Interviewer: An exposed tryptophan on a strand of our target, a DUF1905 domain-containing protein from the Parcubacteria group, lies against all three binding loops of the starting nanobody.

The target is: MKHFKVTGTIKVFQMEAAWFYIDVPLIKVPKTERRGWGSVPIMATVGKTTWRTSIFPMKKDYYFIPLKKSVRKKEDMFEGDIITISYSVAQ

The nanobody starts as: QVQLQESGGGLVQAGGSLRLSCAASGSILSNSIVGWYRQAPGKQRELVAVIAMLVTRYADSVKGRFTISRDNAKNTVYLQMDSLRPEDTAVYYCNALDVQYDDEEYWGQGTQVTVSS

Here is the predicted structure of the unmutated complex.
């Protein structure tokens, strides 16, 4: 099982609801069969918290991992924080 | 608790247009990756279009003809379908995967689109 890491800044895309995420450069996207229109399901870990999510395409050659509220609360994470997420391809 | 409701389906001649709506209570759609799926009789359900934040992606069979969009103020996602073909005939389903709060996946009951030649 391959393990990956990305380090980056927590960003917010603000609409009526805020979307918290971290950018994933193409080289850090696992080379595997993609779900839907290019997402890669992963098991992600930050600090002591592991959760299931996906790497989603944002635009050509640029991807993101969404950071759900429960993970952000549990790990005390906010916009602008620099974090490292380790992950592996899920099922 | 949360329900998605599709509307806007119907019968249309080939070359025509329809606009589907997917509405939900609360802010679930604005927190979700939202997709439109379709299923013709005897066939597997297939993804048609998806929107995450403002990024959109489409099945090759509908590119240039269909447009997905989001109106967060109305908590509604649309699928504008132009240049419809008989092979677009299917039940269309709205799907929402909440990636910001609860990891729950929600489906609507579907709306029928029938394209006559």
């Amino acid at each position: 099982m391959k393990h990956f890491k990305v380090t980056g800044t927590i960003k917010v895309f603000q609409m009526e609801a805020a979307w918290f995420y971290i950018d994933v450069p193409l080289i850090k996207v696992p080379k595997t069969e993609r779900r839907g229109w290019g997402s890669v399901p992963i098991m992600a870990t930050v600090g002591k918290t592991t959760w299931r999510t996906s790497i989603f395409p944002m635009k050509k050659d640029y991807y993101f991992i969404p950071l759900k509220k429960s993970v952000r609360k549990k790990e005390d994470m906010f916009e602008g924080d620099i974090i490292t997420i380790s992950y592996s391809v899920a099922q | 608790q949360v329900q998605l409701q599709e509307s806007g389906g119907g019968l249309v001649q080939a070359g025509g247009s329809l606009r589907l709506s997917c509405a939900a209570s609360g802010s679930i759609l604005s927190n979700s990756i939202v997709g439109w799926y379709r299923q013709a009789p005897g066939k597997q359900r297939e993804l048609v279009a998806v929107i995450a934040m403002l990024v959109t992606r489409y099945a090759d069979s509908v590119k240039g003809r269909f447009t997905i969009s989001r109106d967060n103020a109305k908590n509604t996602v649309y699928l504008q379908m132009d240049s419809l073909r008989p092979e677009d005939t299917a039940v269309y389903y709205c799907n929402a995967l909440d990636v910001q709060y609860d990891d729950e996946e929600y489906w609507g009951q579907g709306t029928q689109v029938t394209v006559s030649s």

What surrounds that tryptophan?

Designer: Numbering each chain sequentially, it is Trp19, and the target's Phe13, Tyr21, Trp37, Phe56 and Phe64 share the site, along with Lys68 and Lys69. All structures and binding outcomes here are computed, not measured.

Interviewer: Take L54P+R57S. In the binder's CDR2, Leu54 touches the target's Phe13 and Met15, while Arg57 lies against Trp37 and Pro57 and hydrogen-bonds to Trp37's backbone.

Designer: The pair is predicted to be harmless, but no gain, so it is dropped. Pro54 keeps only Phe13, Ser57 just grazes Trp37, and the binder's Met53 loses Tyr21. Those lost contacts seem dispensable.

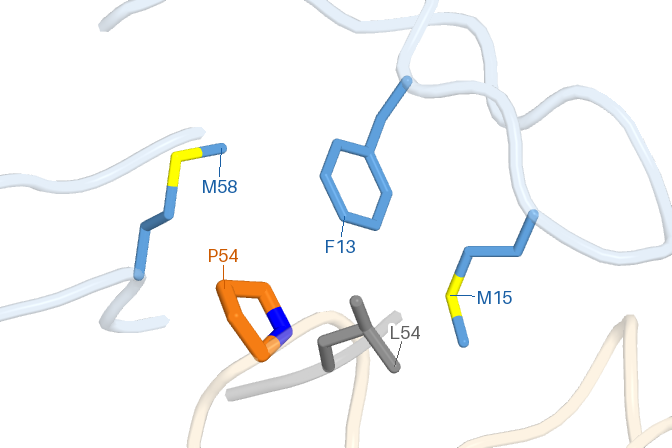
L54P near the target's Phe13, Met15 and Met58, with the old side chain gray, the new one orange and target residues blue. Only one of the repeated predictions is pictured each time, with dashes for its possible hydrogen bonds; the discussion ignores those that don't recur across predictions.

Interviewer: What about Y58I? The binder's Tyr58 has no lasting target contact.

Designer: It performs about the same in silico. Ile58 makes no lasting contact either, which probably explains it. The starting design stays.

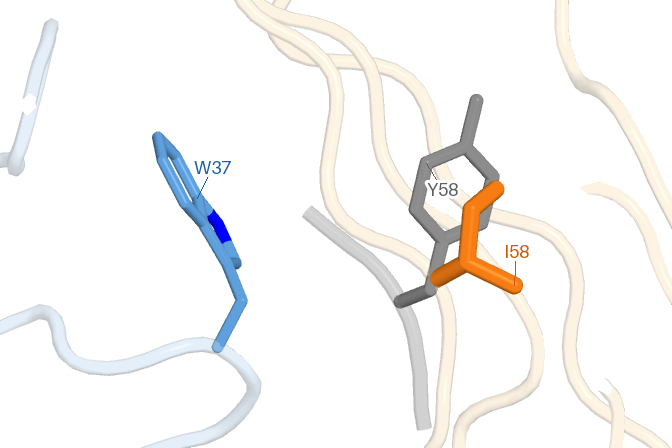
Y58I with the target's Trp37.

Interviewer: And S30T+D103H? Ser30 in CDR1 has a backbone hydrogen bond to the target's Trp19, and Asp103 in CDR3 forms a salt bridge with its Lys68.

Designer: Predicted binding is about level, and neither swap is kept. The mutant's placement is uncertain, so I can't say whether the salt bridge is expendable.

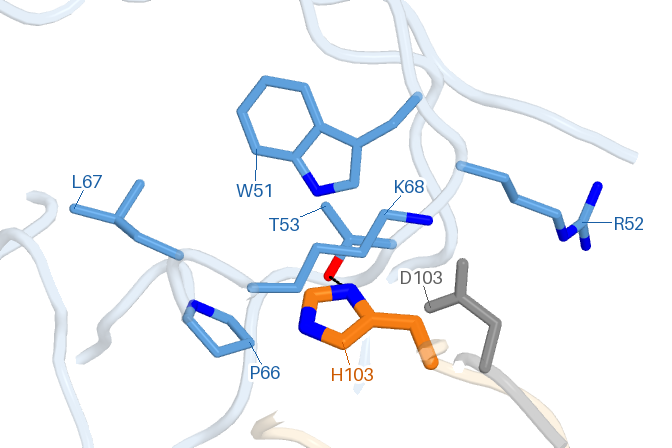
D103H near the target's Pro66, Leu67 and Lys68.

Interviewer: L54R+R57M revisits the CDR2 leucine on the target's Phe13 and Met15, and the arginine on its Trp37 and Pro57.

Designer: This is a better predicted binder and becomes the best design so far. Arg54 rests on Phe13, Met57 on Trp37, and the binder's Leu97 now reaches Phe56. Flexible, nonpolar methionine may suit the tryptophan ring, though either swap could be responsible.

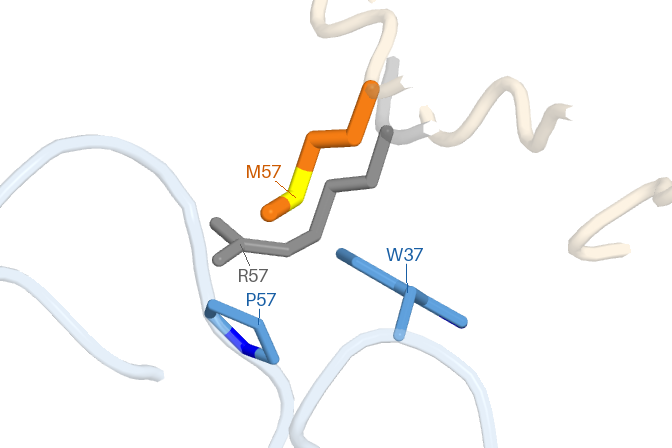
R57M beside the target's Trp37 and Pro57.

Interviewer: How about I33V+V55T? The binder's Ile33 touches the target's Trp19, Trp37 and Phe56, and Val55 touches its Met58.

Designer: The prediction hardly moves, so both are left behind. Val33 reaches the same rings, and Thr55 adds a hydrogen bond to Met58's backbone while still touching that residue. Both resemble the originals in shape, which may be why little changes.

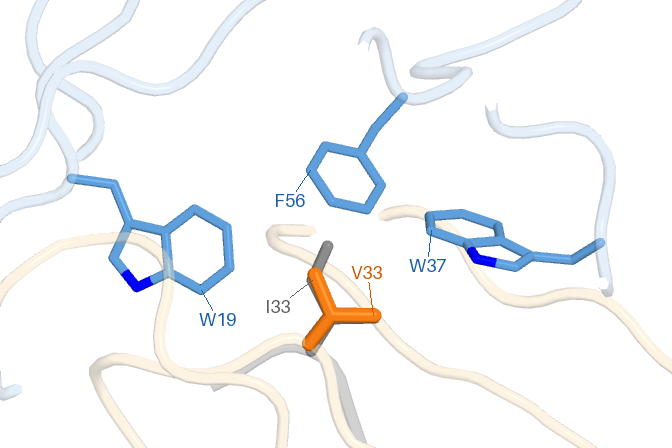
I33V among the target's Trp19, Trp37 and Phe56.

Interviewer: I33L+D102G alters that same isoleucine among the rings, plus CDR3's Asp102, which has no persistent contact.

Designer: It underperforms in silico and is discarded. There is no reliable pose to inspect. Leucine branches differently from isoleucine and valine and might fit poorly, or glycine might loosen the loop.

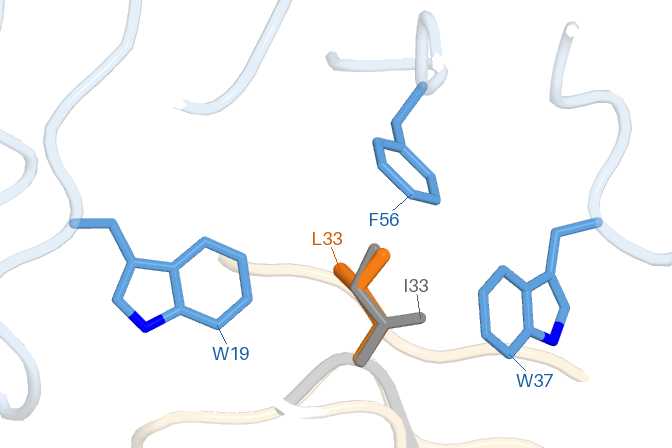
I33L with the target's Trp19, Trp37 and Phe56.

Interviewer: What of S30I+N31D? The binder's Ser30 has its backbone bond to the target's Trp19, and Asn31 only brushes Ala17 and Trp19.

Designer: The pair is predicted to be harmful, and we leave it. The model can't place it with confidence. Extra bulk at 30, or an acid near the target's Glu16, is a possible cause.

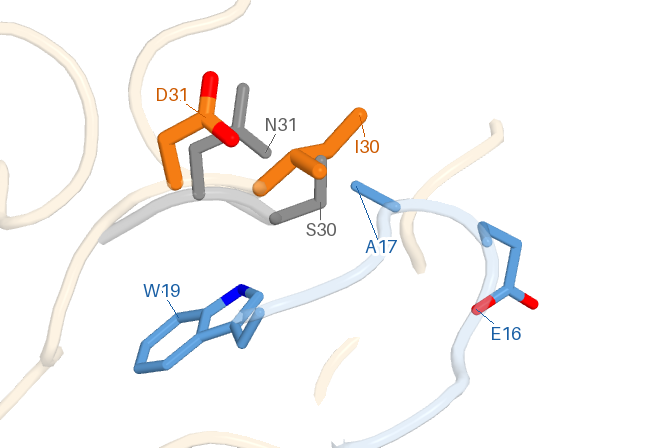
S30I+N31D near the target's Glu16, Ala17 and Trp19.

Interviewer: S30E+R54E replaces that serine at the target's Trp19 and the arginine on its Phe13.

Designer: That gives a poorer predicted binder, also set aside. With no trustworthy pose, I can only suggest that added negative charge is unwelcome near the target's Glu16.

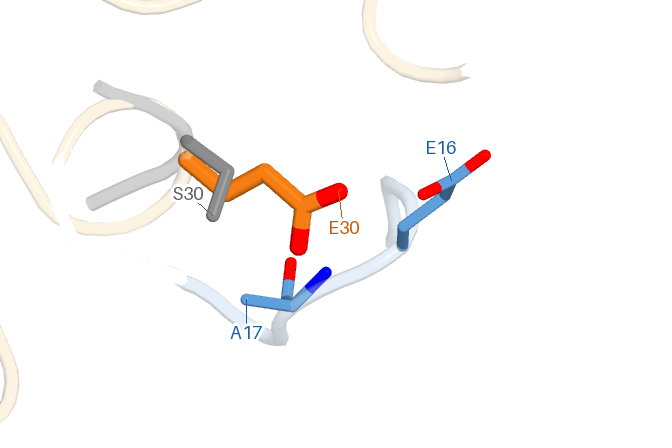
S30E near the target's Glu16 and Ala17.

Interviewer: And A52V alone? Ala52, in CDR2, touches the target's Trp37.

Designer: It outperforms the best design so far in silico and takes its place. Val52 keeps Trp37 and also reaches Phe64. Its added methyl groups probably fill space between the rings, and here the credit belongs to one swap.

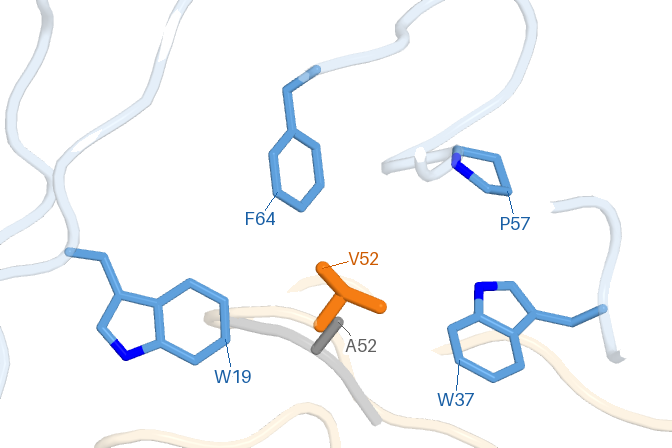
A52V amid the target's Trp19, Trp37, Pro57 and Phe64.

Interviewer: Now N31R+V55S. The binder's Asn31 skims the target's Ala17 and Trp19, and Val55 leans on its Met58.

Designer: Together they are predicted to be helpful, and both carry forward. Arg31 still only skims, while Ser55 touches Met58 and hydrogen-bonds to its backbone. The binder's Met57 picks up the target's Pro57, and Tyr101 regains a contact with Lys69. Threonine made the same bond in a mutant with no gain, so arginine's charge near the target's Glu16 may contribute.

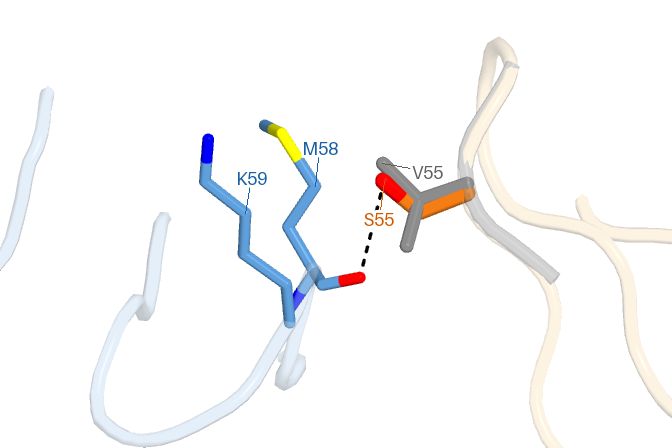
V55S beside the target's Met58 and Lys59.

Interviewer: What does R31Y+M57L do? Arg31 has that light contact with the target's Ala17 and Trp19, and Met57 covers its Trp37 and Pro57.

Designer: It underperforms in silico, so arginine and methionine stay. Tyr31 settles against Ala17 and Leu57 keeps methionine's partners. The contacts don't explain the decline.

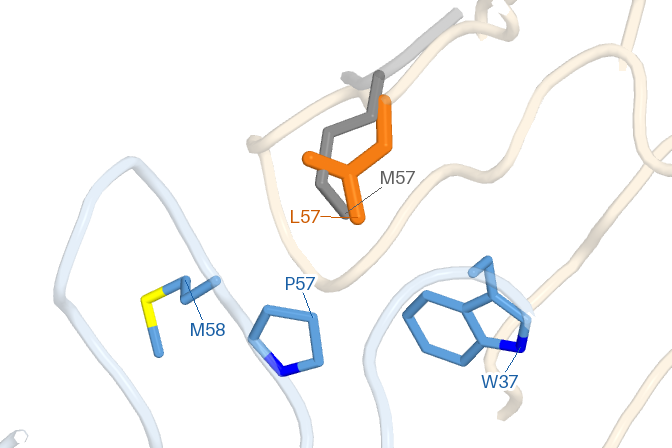
M57L near the target's Trp37, Pro57 and Met58.

Interviewer: R31M+V99D changes the same lightly touching arginine and CDR3's Val99, which sits against the target's Trp19, Phe56 and Pro66.

Designer: This is a far poorer predicted binder, and it is rejected. Its pose is uncertain. Burying a carboxylate among nonpolar rings is usually costly, so I suspect Asp99, though losing Arg31 may matter too.

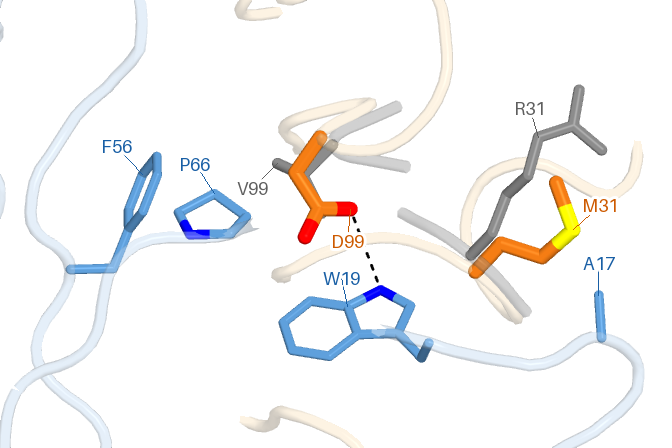
R31M+V99D with the target's Ala17, Trp19, Phe56 and Pro66.

Interviewer: And V50T+M57L? The binder's Val50 and Met57 both touch the target's Trp37, and Met57 also meets Pro57.

Designer: The swaps are predicted to be harmful and aren't kept. Thr50 stays on Trp37, but Leu57 leaves it, touching Pro57 and Lys59. The binder's Val52 gains Trp19, while hydrogen bonds from Ser55 to the target's Met58 and from Gln100 to its Arg72 disappear. Both Leu57 mutants decline, hinting that branching fits poorly here, though neither isolates it.

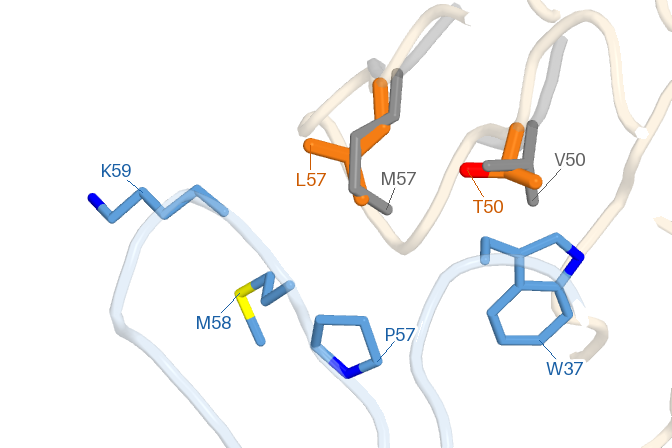
V50T+M57L near the target's Trp37, Pro57, Met58 and Lys59.

Interviewer: Consider Y101E+D102T in CDR3. Tyr101 lies against the target's Lys69, and Asp102 has no regular partner.

Designer: In silico it outperforms the best design so far, and we adopt it. Glu101 only grazes Lys68 and Lys69, Thr102 has no regular partner either, and the binder's Arg31 settles onto Ala17. Moving the negative charge toward the lysines may help, but no new salt bridge appears, so the contacts explain little.

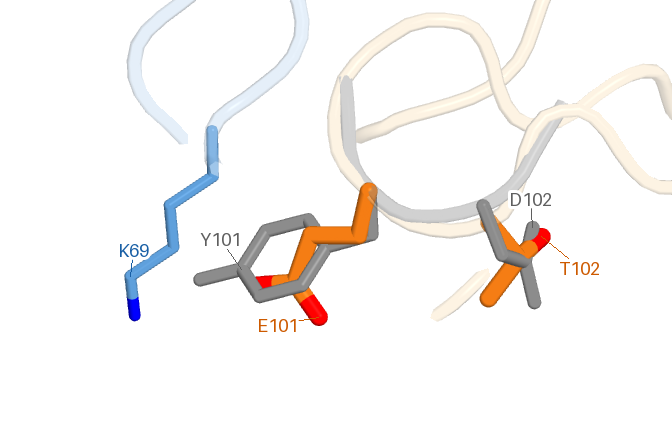
Y101E+D102T near the target's Lys69.

Interviewer: What about S30R+V99I? The binder's Ser30 now touches the target's Glu16 besides bonding to Trp19, and Val99 meets Trp19, Phe56 and Pro66.

Designer: It underperforms by a wide margin in silico and is dropped. Arg30 keeps serine's contacts and Ile99 even adds Phe64, but the binder's Arg31 loses Ala17 and its framework Arg70 loses Met15. Extra bulk at either position may push the binder off that target loop.

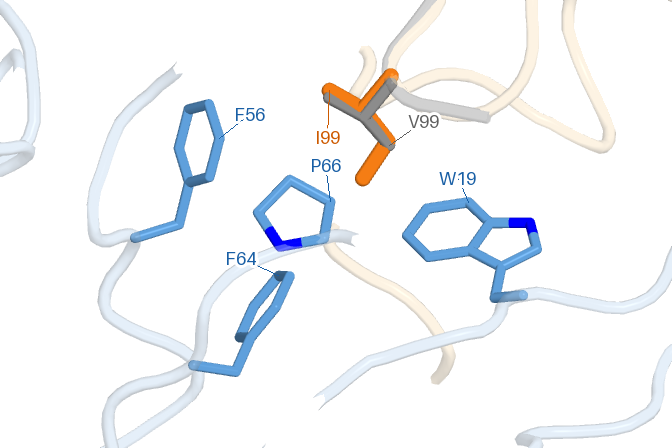
V99I among the target's Trp19, Phe56, Phe64 and Pro66.

Interviewer: And V52M+M53K? The binder's Val52 touches the target's Trp19, Trp37 and Phe64, while Met53 spans Phe13, Trp19, Tyr21, Met58 and Phe64.

Designer: That pair is predicted to be very harmful. Met52 shifts to Phe56 and Pro57. Lys53 keeps Phe13 and Trp19 and hydrogen-bonds to Ala17's backbone, but abandons the rest. The binder's Leu47 gains Gly36, while Ser30, Arg31 and Arg70 lose the target's Glu16, Ala17 and Met15, respectively. A longer chain and a charge probably disturb the aromatic pocket.

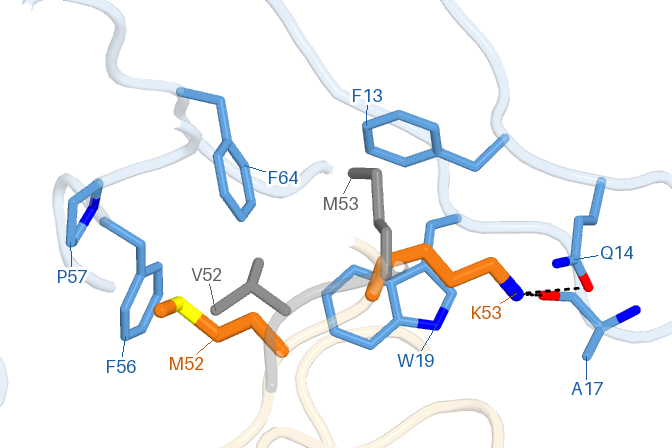
V52M+M53K with the target's Phe13, Ala17, Trp19, Phe56, Pro57 and Phe64.

Interviewer: Which design is best overall?

Designer: The one carrying N31R+A52V+L54R+V55S+R57M+Y101E+D102T. It is a far better predicted binder than the start, with a confidently modelled interface.

Its sequence is: QVQLQESGGGLVQAGGSLRLSCAASGSILSRSIVGWYRQAPGKQRELVAVIVMRSTMYADSVKGRFTISRDNAKNTVYLQMDSLRPEDTAVYYCNALDVQETDEEYWGQGTQVTVSS

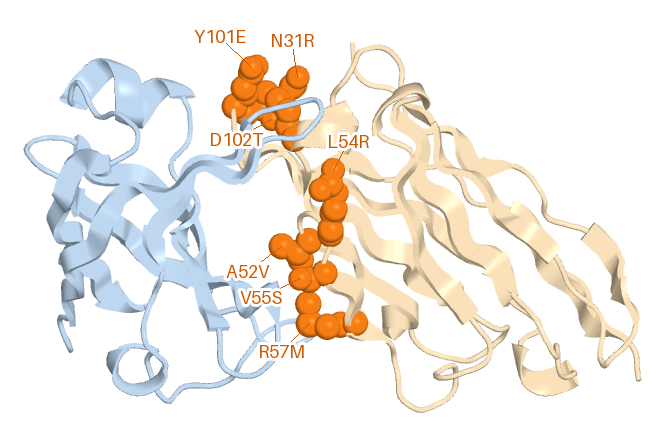
The final complex, with the target pale blue, the binder pale orange and side chains that differ from the start as orange spheres.

Interviewer: So what does this target want from a binder?

Designer: The predictions favor snug nonpolar side chains against its aromatic rings: isoleucine or valine at binder position 33, valine at 50, 52 and 99, and methionine at 53 and 57. Around them they favor polar residues: a small one at 30, arginine at 31 and 54, and serine at 55. In CDR3, Gln100 hydrogen-bonds to the target's Phe20, Lys69 and Arg72, while acids at 101 and 103 lie by its lysines.

They disfavor charge at 53 or 99, extra bulk at 30 or 99, anything much longer than valine at 52, leucine at 33 or 57, and acids near the target's Glu16. Most of this comes from paired swaps, so the clearest lesson is A52V: fill the space between the rings with a small, branched, nonpolar side chain.